The target is the VirK protein of Legionella, or possibly one domain of it. Its site is made almost entirely of loops, which present a mix of nonpolar side chains, charged groups and exposed backbone.

Target sequence: MKKSIAFCMFVALNVQAAPLASYEQIVEAVHNGLGIRYVVDWDLCKTSVPEIPPEFSSSYTPDNVIISKKGMLASRGMTYTHEIRQAPGLGPVNQAYVYMLDNNNVLKVINRFLDPVTNIEKMKAVEATCVLGEGVKVFSIA

The starting design, a 90-residue minibinder: SEQERRLRRLEELERRMRIAAQMLDEEDREKYEEFLKRFREILKEFEENIPKGDKAELQNLNMRMYFLQYNLKEIAKKHGVDGLVSSEDD

The two are predicted to dock like this:
């Protein structure tokens, strides 16, 4: 007689990795050669643009991370954006961003909006402070 | 100037936002008017900052008003009046 114990099928693990719960877990993942991905819900962070509604979220997968002995995991990047819909009339920019996660599980993000030719700031930087597990999640990437 | 043209367009948008408020039920109108008050406050700050010439600050204020307009539009959609609060610059 077959035991139709569906628990094997119910124990089907979530195919997607669970978010990392702490700075220490994130550092361990990086030391094991894994990439990381940030997912930020901006309305759950303290930002310089408090009017951001709940449906505005972002993800960022850094190419490189730097881990300091002082308990900081930092990533930076730059991307060309020809138009920011939320800033009508701004025109093209290089978005220069820095993500800094500290060992208290606090992420700071700075996003600068630079003229692609002159490198002059075209819009005041947008800054955010997010708590891991609240306004930001971090996933490991194989 | 471009910033003065933008100010006039935002002032016209604010007037339409006030008209749309009259078409909401009591509960939604209360919430909507809180966002509208913030929009008017930021619009005043935008106007006061035009002569100061800090374009980066003006763009920041414009983005904050964009998000307030977004919030106002979401409420107005429930009542079929979101066309009044849409921007021509979209």
């Amino acid at each position: 007689m077959k035991k139709s114990i569906a628990f094997c099928m119910f124990v089907a693990l979530n195919v997607q990795a669970a978010p990392l719960a702490s700075y220490e877990q994130i550092v361990e993942a990086v030391h094991n050669g894994l990439g990381i991905r940030y997912v930020v819900d901006w309305d759950l962070c303290k930002t310089s643009v408090p009017e951001i509604p709940p449906e505005f979220s972002s993800s960022y997968t850094p190419d490189n991370v730097i881990i300091s002995k002082k308990g900081m995991l930092a990533s930076r990047g730059m991307t060309y954006t020809h138009e920011i819909r939320q800033a009508p009339g701004l025109g093209p920019v290089n978005q220069a961003y820095v993500y800094m996660l500290d060992n208290n599980n606090v992420l700071k993000v700075i996003n600068r909006f630079l003229d692609p030719v002159t490198n002059i700031e075209k819009m005041k930087a947008v800054e955010a402070t997010c708590v891991l597990g609240e306004g930001v999640k971090v996933f490991s990437i194989a | 100037s471009e910033q003065e043209r933008r100010l006039r367009r935002l002032e016209e948008l604010e007037r339409r936002m006030r008209i749309a408020a009259q078409m909401l039920d009591e509960e939604d109108r209360e919430k909507y008017e809180e966002f509208l008050k913030r929009f008017r406050e930021i619009l005043k700050e935008f106007e006061e900052n035009i002569p100061k010439g800090d374009k980066a600050e003006l763009q920041n204020l414009n983005m904050r008003m964009y998000f307030l307009q977004y919030n106002l539009k979401e409420i107005a959609k429930k009542h079929g009046v979101d066309g009044l609060v849409s921007s021509e610059d979209d």

All structures and outcomes here are computed, so every statement about binding is a prediction from a modeled interface and not a measurement.

The binder lays its third helix across three stretches of the target: Ser48 to Phe56, Ile84 to Leu90, and Glu121 to Val126. Each variant is made from the running best, initially the starting design, and compared with it.

Q59T, in helix 3, greatly reduces predicted binding. The binder's Gln59 rests against target Leu90 and Met123, and threonine keeps both neighbors. A shorter, beta-branched residue may fill the space less well or suit the helix poorly, but the contacts alone do not explain the drop.

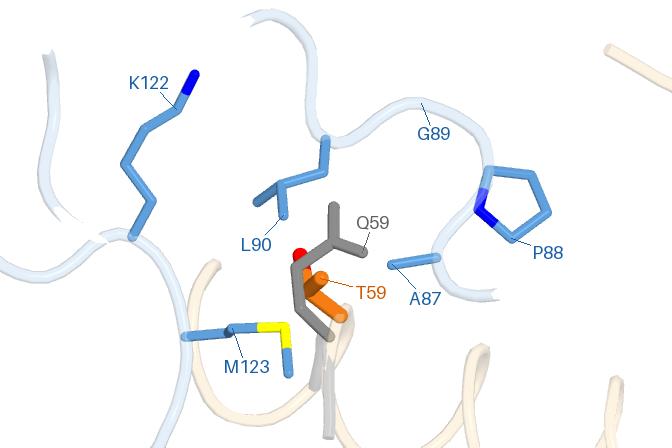
Q59T beside target Pro88, Leu90 and Met123, with the old side chain in gray, the new one in orange and target residues in blue. The close-ups each come from a single predicted structure, whose polar contacts are dashed; the text counts only contacts that most of the models share.

With F67M, in the same helix, the variant scores below the starting design. The Phe67 ring spreads over target Val49, Glu51, Ile52, Pro53, Phe56 and Gln86, whereas methionine reaches only Ile52 and Gln86. The binder's Tyr70 also loses touch with target Pro53 and Phe56. A slim, flexible chain apparently cannot cover this largely nonpolar patch as a broad ring does.

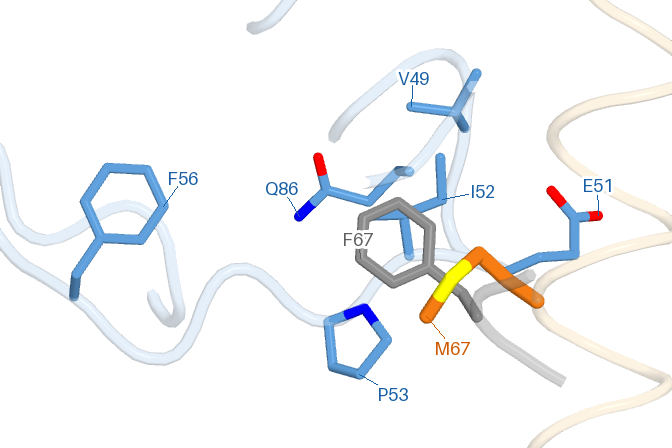
F67M among target Val49, Glu51, Ile52, Pro53, Phe56 and Gln86.

A56G+L68M+Y70Q, all in helix 3, is a far poorer predicted binder. Ala56 touches target Met123 and makes a backbone hydrogen bond with Lys124, while glycine only grazes that loop. Met68 stays against target Glu51 as leucine does, but Gln70 gives up most of the tyrosine's contact with target Pro53 and Phe56. Lost surface and a more flexible helix are plausible causes, though no single replacement can be blamed.

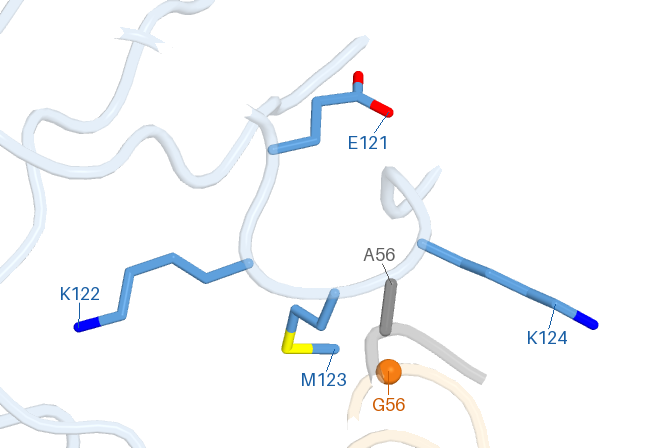
A56G next to target Glu121, Lys122, Met123 and Lys124.

R38T, in helix 2, leaves predicted binding about unchanged. Arg38 forms a salt bridge with target Glu51, which threonine hardly reaches. This bridge seems dispensable, perhaps because the binder's Arg64 pairs with the same glutamate. The replacement is not carried forward.

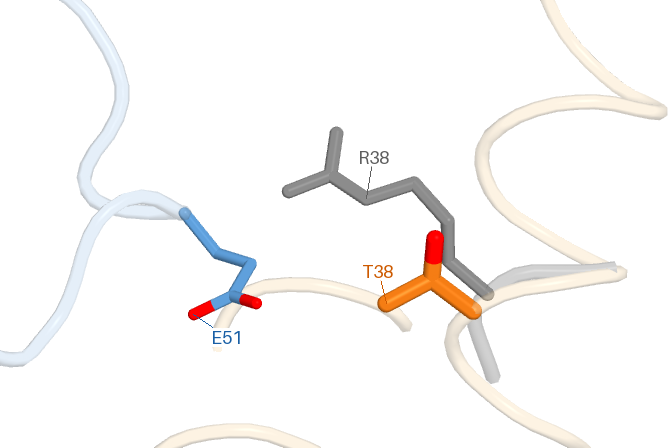
R38T and target Glu51.

R64S, back in helix 3, scores far below the running best. Arg64 lies along target Glu51 and balances its charge, and with serine the binder has no reliable placement on the target. The contrast with position 38 suggests that salt bridges to one residue can differ greatly in value, with the one that also buries surface counting for more.

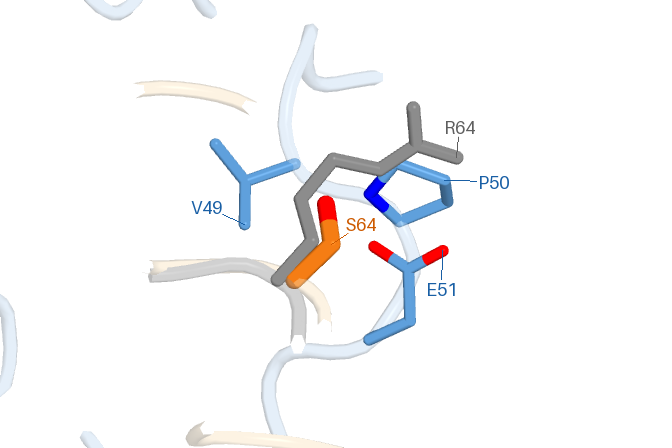
R64S overlaid on the earlier pose, near target Val49, Pro50 and Glu51.

Predicted binding is sharply reduced by N60D, one helical turn earlier. Asn60 leans on target Lys124, so aspartate might seem to offer a salt bridge, yet the bound arrangement becomes uncertain. One possibility is that removing water from a charged carboxylate costs more here than the lysine repays.

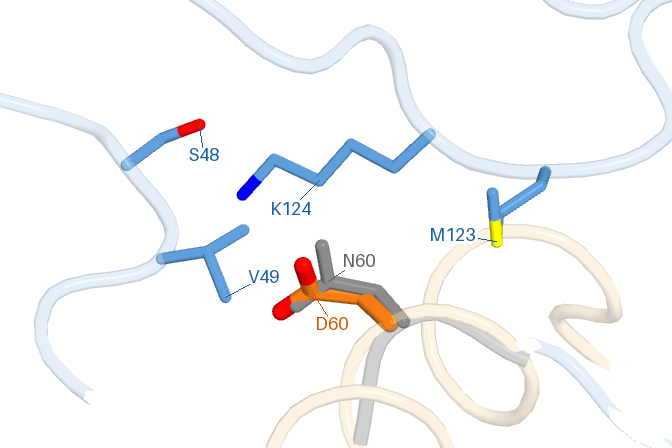
N60D overlaid on the earlier pose, with target Ser48, Val49, Met123 and Lys124.

Q59M+R64L+F67L makes a much poorer predicted binder. No dependable complex emerges, so the new contacts cannot be read. Leucine at 64 cannot form the salt bridge to target Glu51, and leucine at 67 lacks the ring. Both losses echo earlier variants, but their effects cannot be separated from that of Met59. The starting design remains the running best.

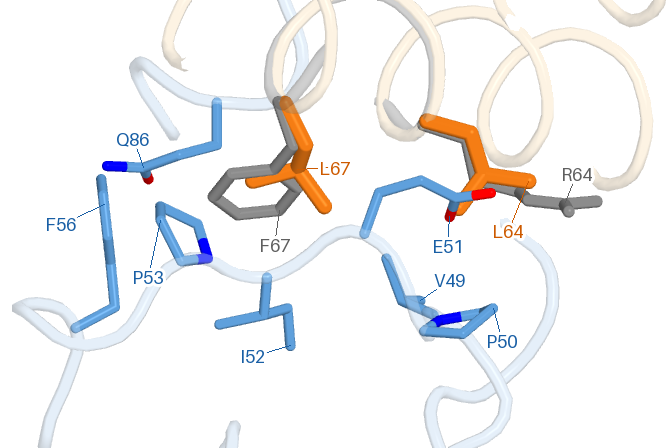
F67L and R64L overlaid on the earlier pose, facing target Val49, Glu51, Ile52, Phe56 and Gln86.

With N60R, predicted binding is improved. Where asparagine meets only target Lys124, arginine also reaches Met123 and hydrogen-bonds to the backbone of Ala125. Nearby, the salt bridge to target Lys124 passes from the binder's Glu57 to Asp54. A longer side chain that donates hydrogen bonds seems to suit this spot, and aspartate offers neither feature. This variant becomes the running best.

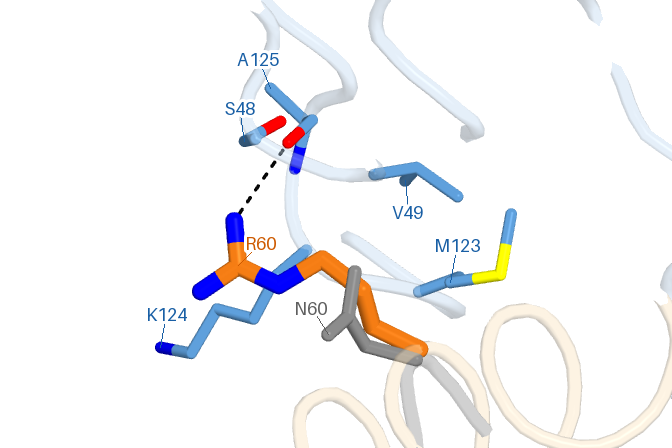
N60R with target Ser48, Val49, Met123, Lys124 and Ala125.

M63W, in the middle of helix 3, scores far below the running best. Met63 nestles among target Val49, Gln86 and Met123, where the three stretches of the site converge. With tryptophan the model finds no convincing way to seat the binder, probably because the rigid double ring is too bulky for the junction.

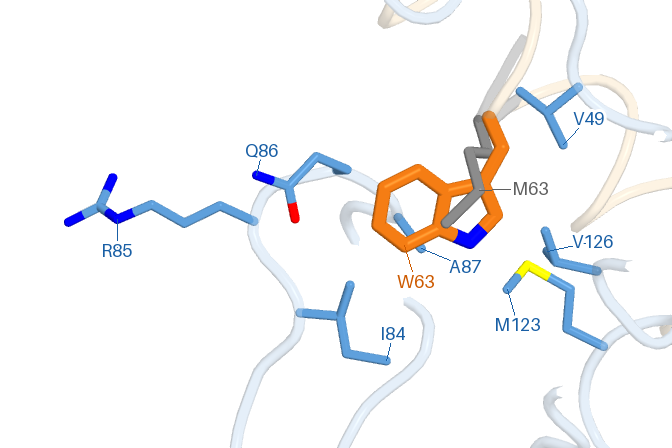
M63W overlaid on the earlier pose, among target Val49, Gln86, Met123 and Val126.

Q59M on its own yields a better predicted binder. Methionine has the same target partners as glutamine, Leu90 and Met123, and the gain comes despite the loss of a hydrogen bond from binder Arg6 to the backbone of target Pro88. It likely suits these nonpolar neighbors by dropping the polar amide while keeping the reach that threonine lacks. The same replacement appears in the earlier Q59M+R64L+F67L variant, which shows how a combination can hide a useful change. It is now kept alongside N60R.

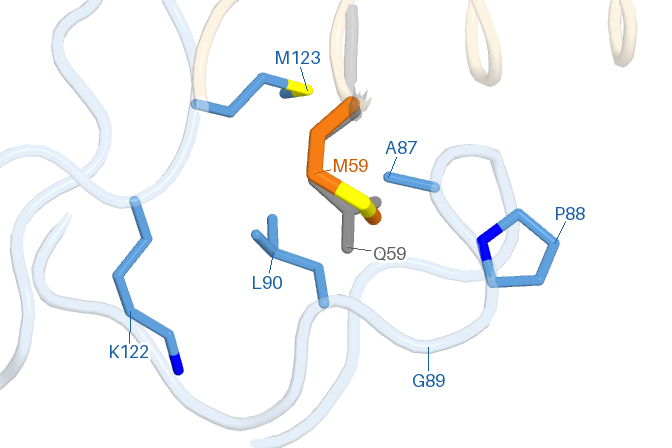
Q59M beside target Pro88, Leu90 and Met123.

I42L, in helix 2, strongly reduces predicted binding. Ile42 only brushes target Glu51, yet the leucine variant cannot be placed with confidence. So slight a contact does not explain the result, and the cause may lie in how the binder's own helices fit together.

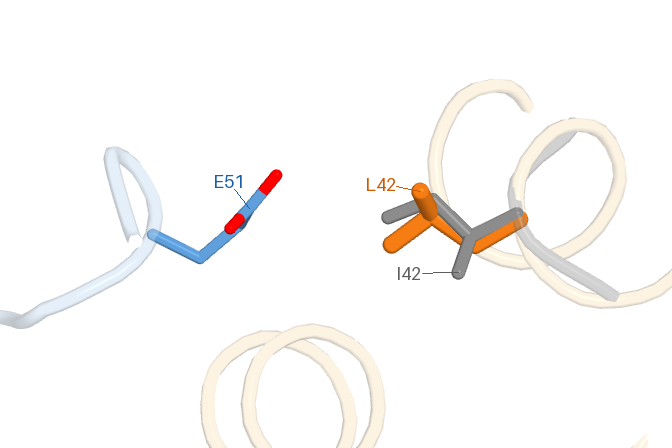
I42L overlaid on the earlier pose, with target Glu51.

N71Q, farther along helix 3, is a much poorer predicted binder. In the running best, Asn71 hydrogen-bonds to the backbone of target Glu51, while with glutamine the whole arrangement is in doubt. The extra methylene may push the amide beyond its partner and leave a polar group awkwardly placed.

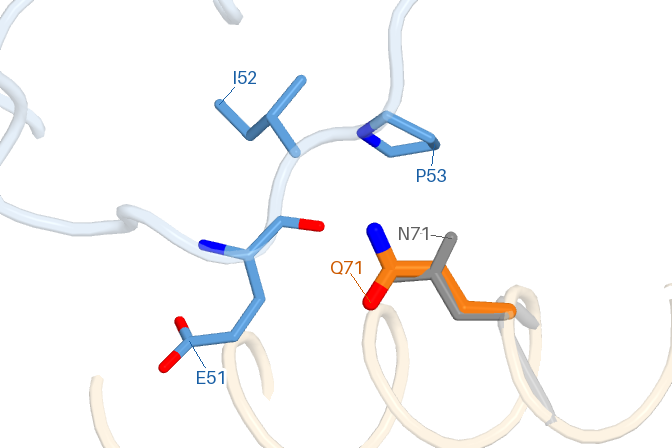
N71Q overlaid on the earlier pose, near target Glu51, Ile52 and Pro53.

E30K+R60H+Y66W scores above the running best. Position 30, in helix 2, has no lasting contact with the target before or after. His60 gives up arginine's contacts with target Val49, Met123 and Ala125, but stays against Lys124 and hydrogen-bonds to Ser48. Trp66 retains tyrosine's contacts with target Arg85, Gln86 and Pro88, extends to Phe56, and adds a hydrogen bond to the Arg85 backbone. The salt bridge to target Lys124 returns from binder Asp54 to Glu57. The larger ring and new hydrogen bonds may all contribute, but no variant isolates them. All three replacements are carried forward.

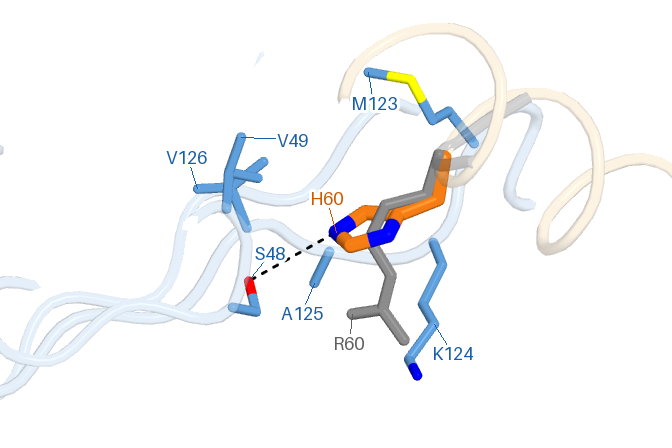
R60H with target Ser48, Val49 and Met123 through Val126.

Predicted binding is essentially unchanged by N71L. Leucine trades asparagine's hydrogen bond to the backbone of target Glu51 for nonpolar contact with Pro53. That bond therefore appears replaceable, and glutamine's difficulty is more likely one of fit than of the lost bond alone. The running best keeps Asn71.

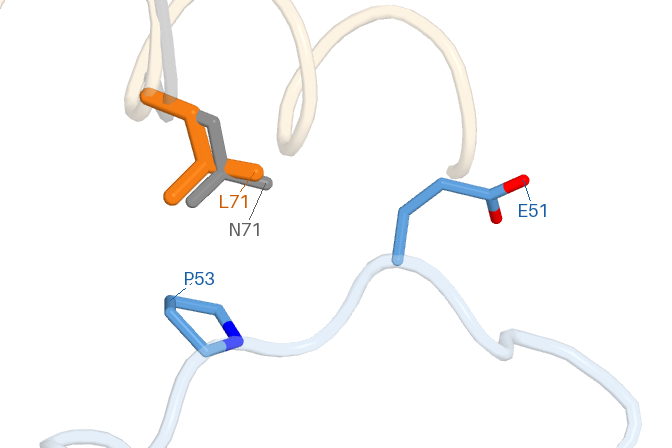
N71L beside target Glu51 and Pro53.

L72M, at the next position in helix 3, scores about level with the running best. Neither side chain engages the target steadily, and exchanging similar nonpolar residues away from the interface would be expected to matter little. Leu72 stays.

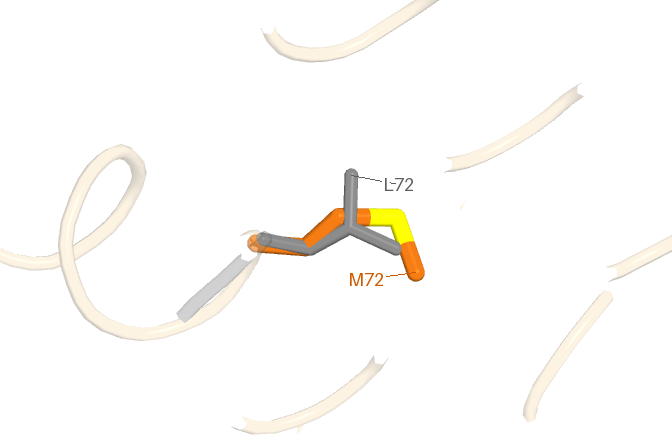
L72M, with no target residue close enough to be drawn.

R64E reduces predicted binding by a wide margin. Arg64 now lies against target Val49 as well as pairing with Glu51, and the glutamate variant has no trustworthy bound position. Repulsion from Glu51 is likely, although neutral serine also fares badly, so losing the arginine may be enough.

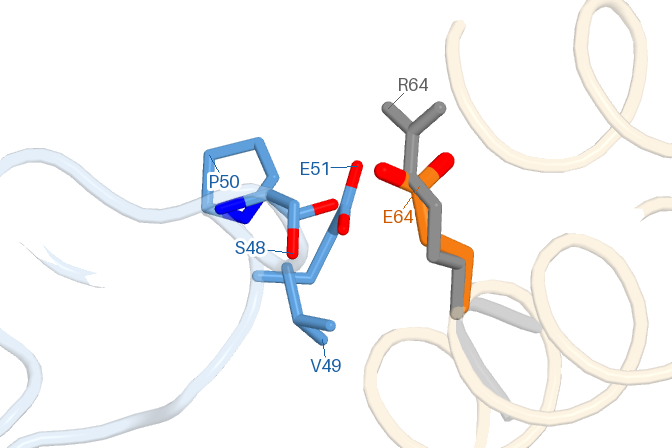
R64E overlaid on the earlier pose, near target Ser48, Val49, Pro50 and Glu51.

The best design overall is E30K+Q59M+N60H+Y66W relative to the start. It is a far better predicted binder than the starting design, and its interface is modeled with confidence.

Final sequence: SEQERRLRRLEELERRMRIAAQMLDEEDRKKYEEFLKRFREILKEFEENIPKGDKAELMHLNMRMWFLQYNLKEIAKKHGVDGLVSSEDD

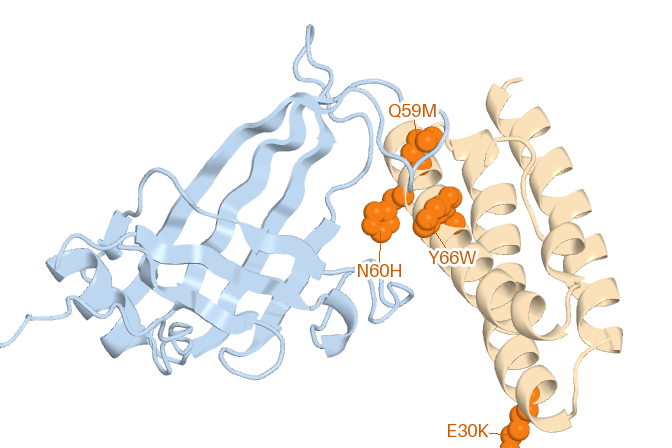
The final complex, with the target in pale blue, the binder in pale orange and the side chains that differ from the start as orange spheres.

Against this target, the predictions favor one helix that spans the loops with well-fitted nonpolar side chains. Long, flexible methionines suit binder position 59, against target Leu90 and Met123, and position 63, where the loops meet. Aromatic rings at 66, 67 and 70 together cover the surface around target Pro53, Phe56 and Gln86, with the most direct evidence for Phe67. Among the polar positions, 64 calls for arginine to pair with target Glu51, and 60 for a hydrogen-bond donor that reaches the target, such as arginine or, in the final combination, histidine. The salt bridge from Arg38 appears optional, and position 71 accepts asparagine or leucine.

The predictions disfavor negative charge at 60 or 64, short side chains at 59 or 64, tryptophan's bulk at 63 and loss of the ring at 67. They also argue against leucine at 42 and glutamine at 71, conservative as both replacements look.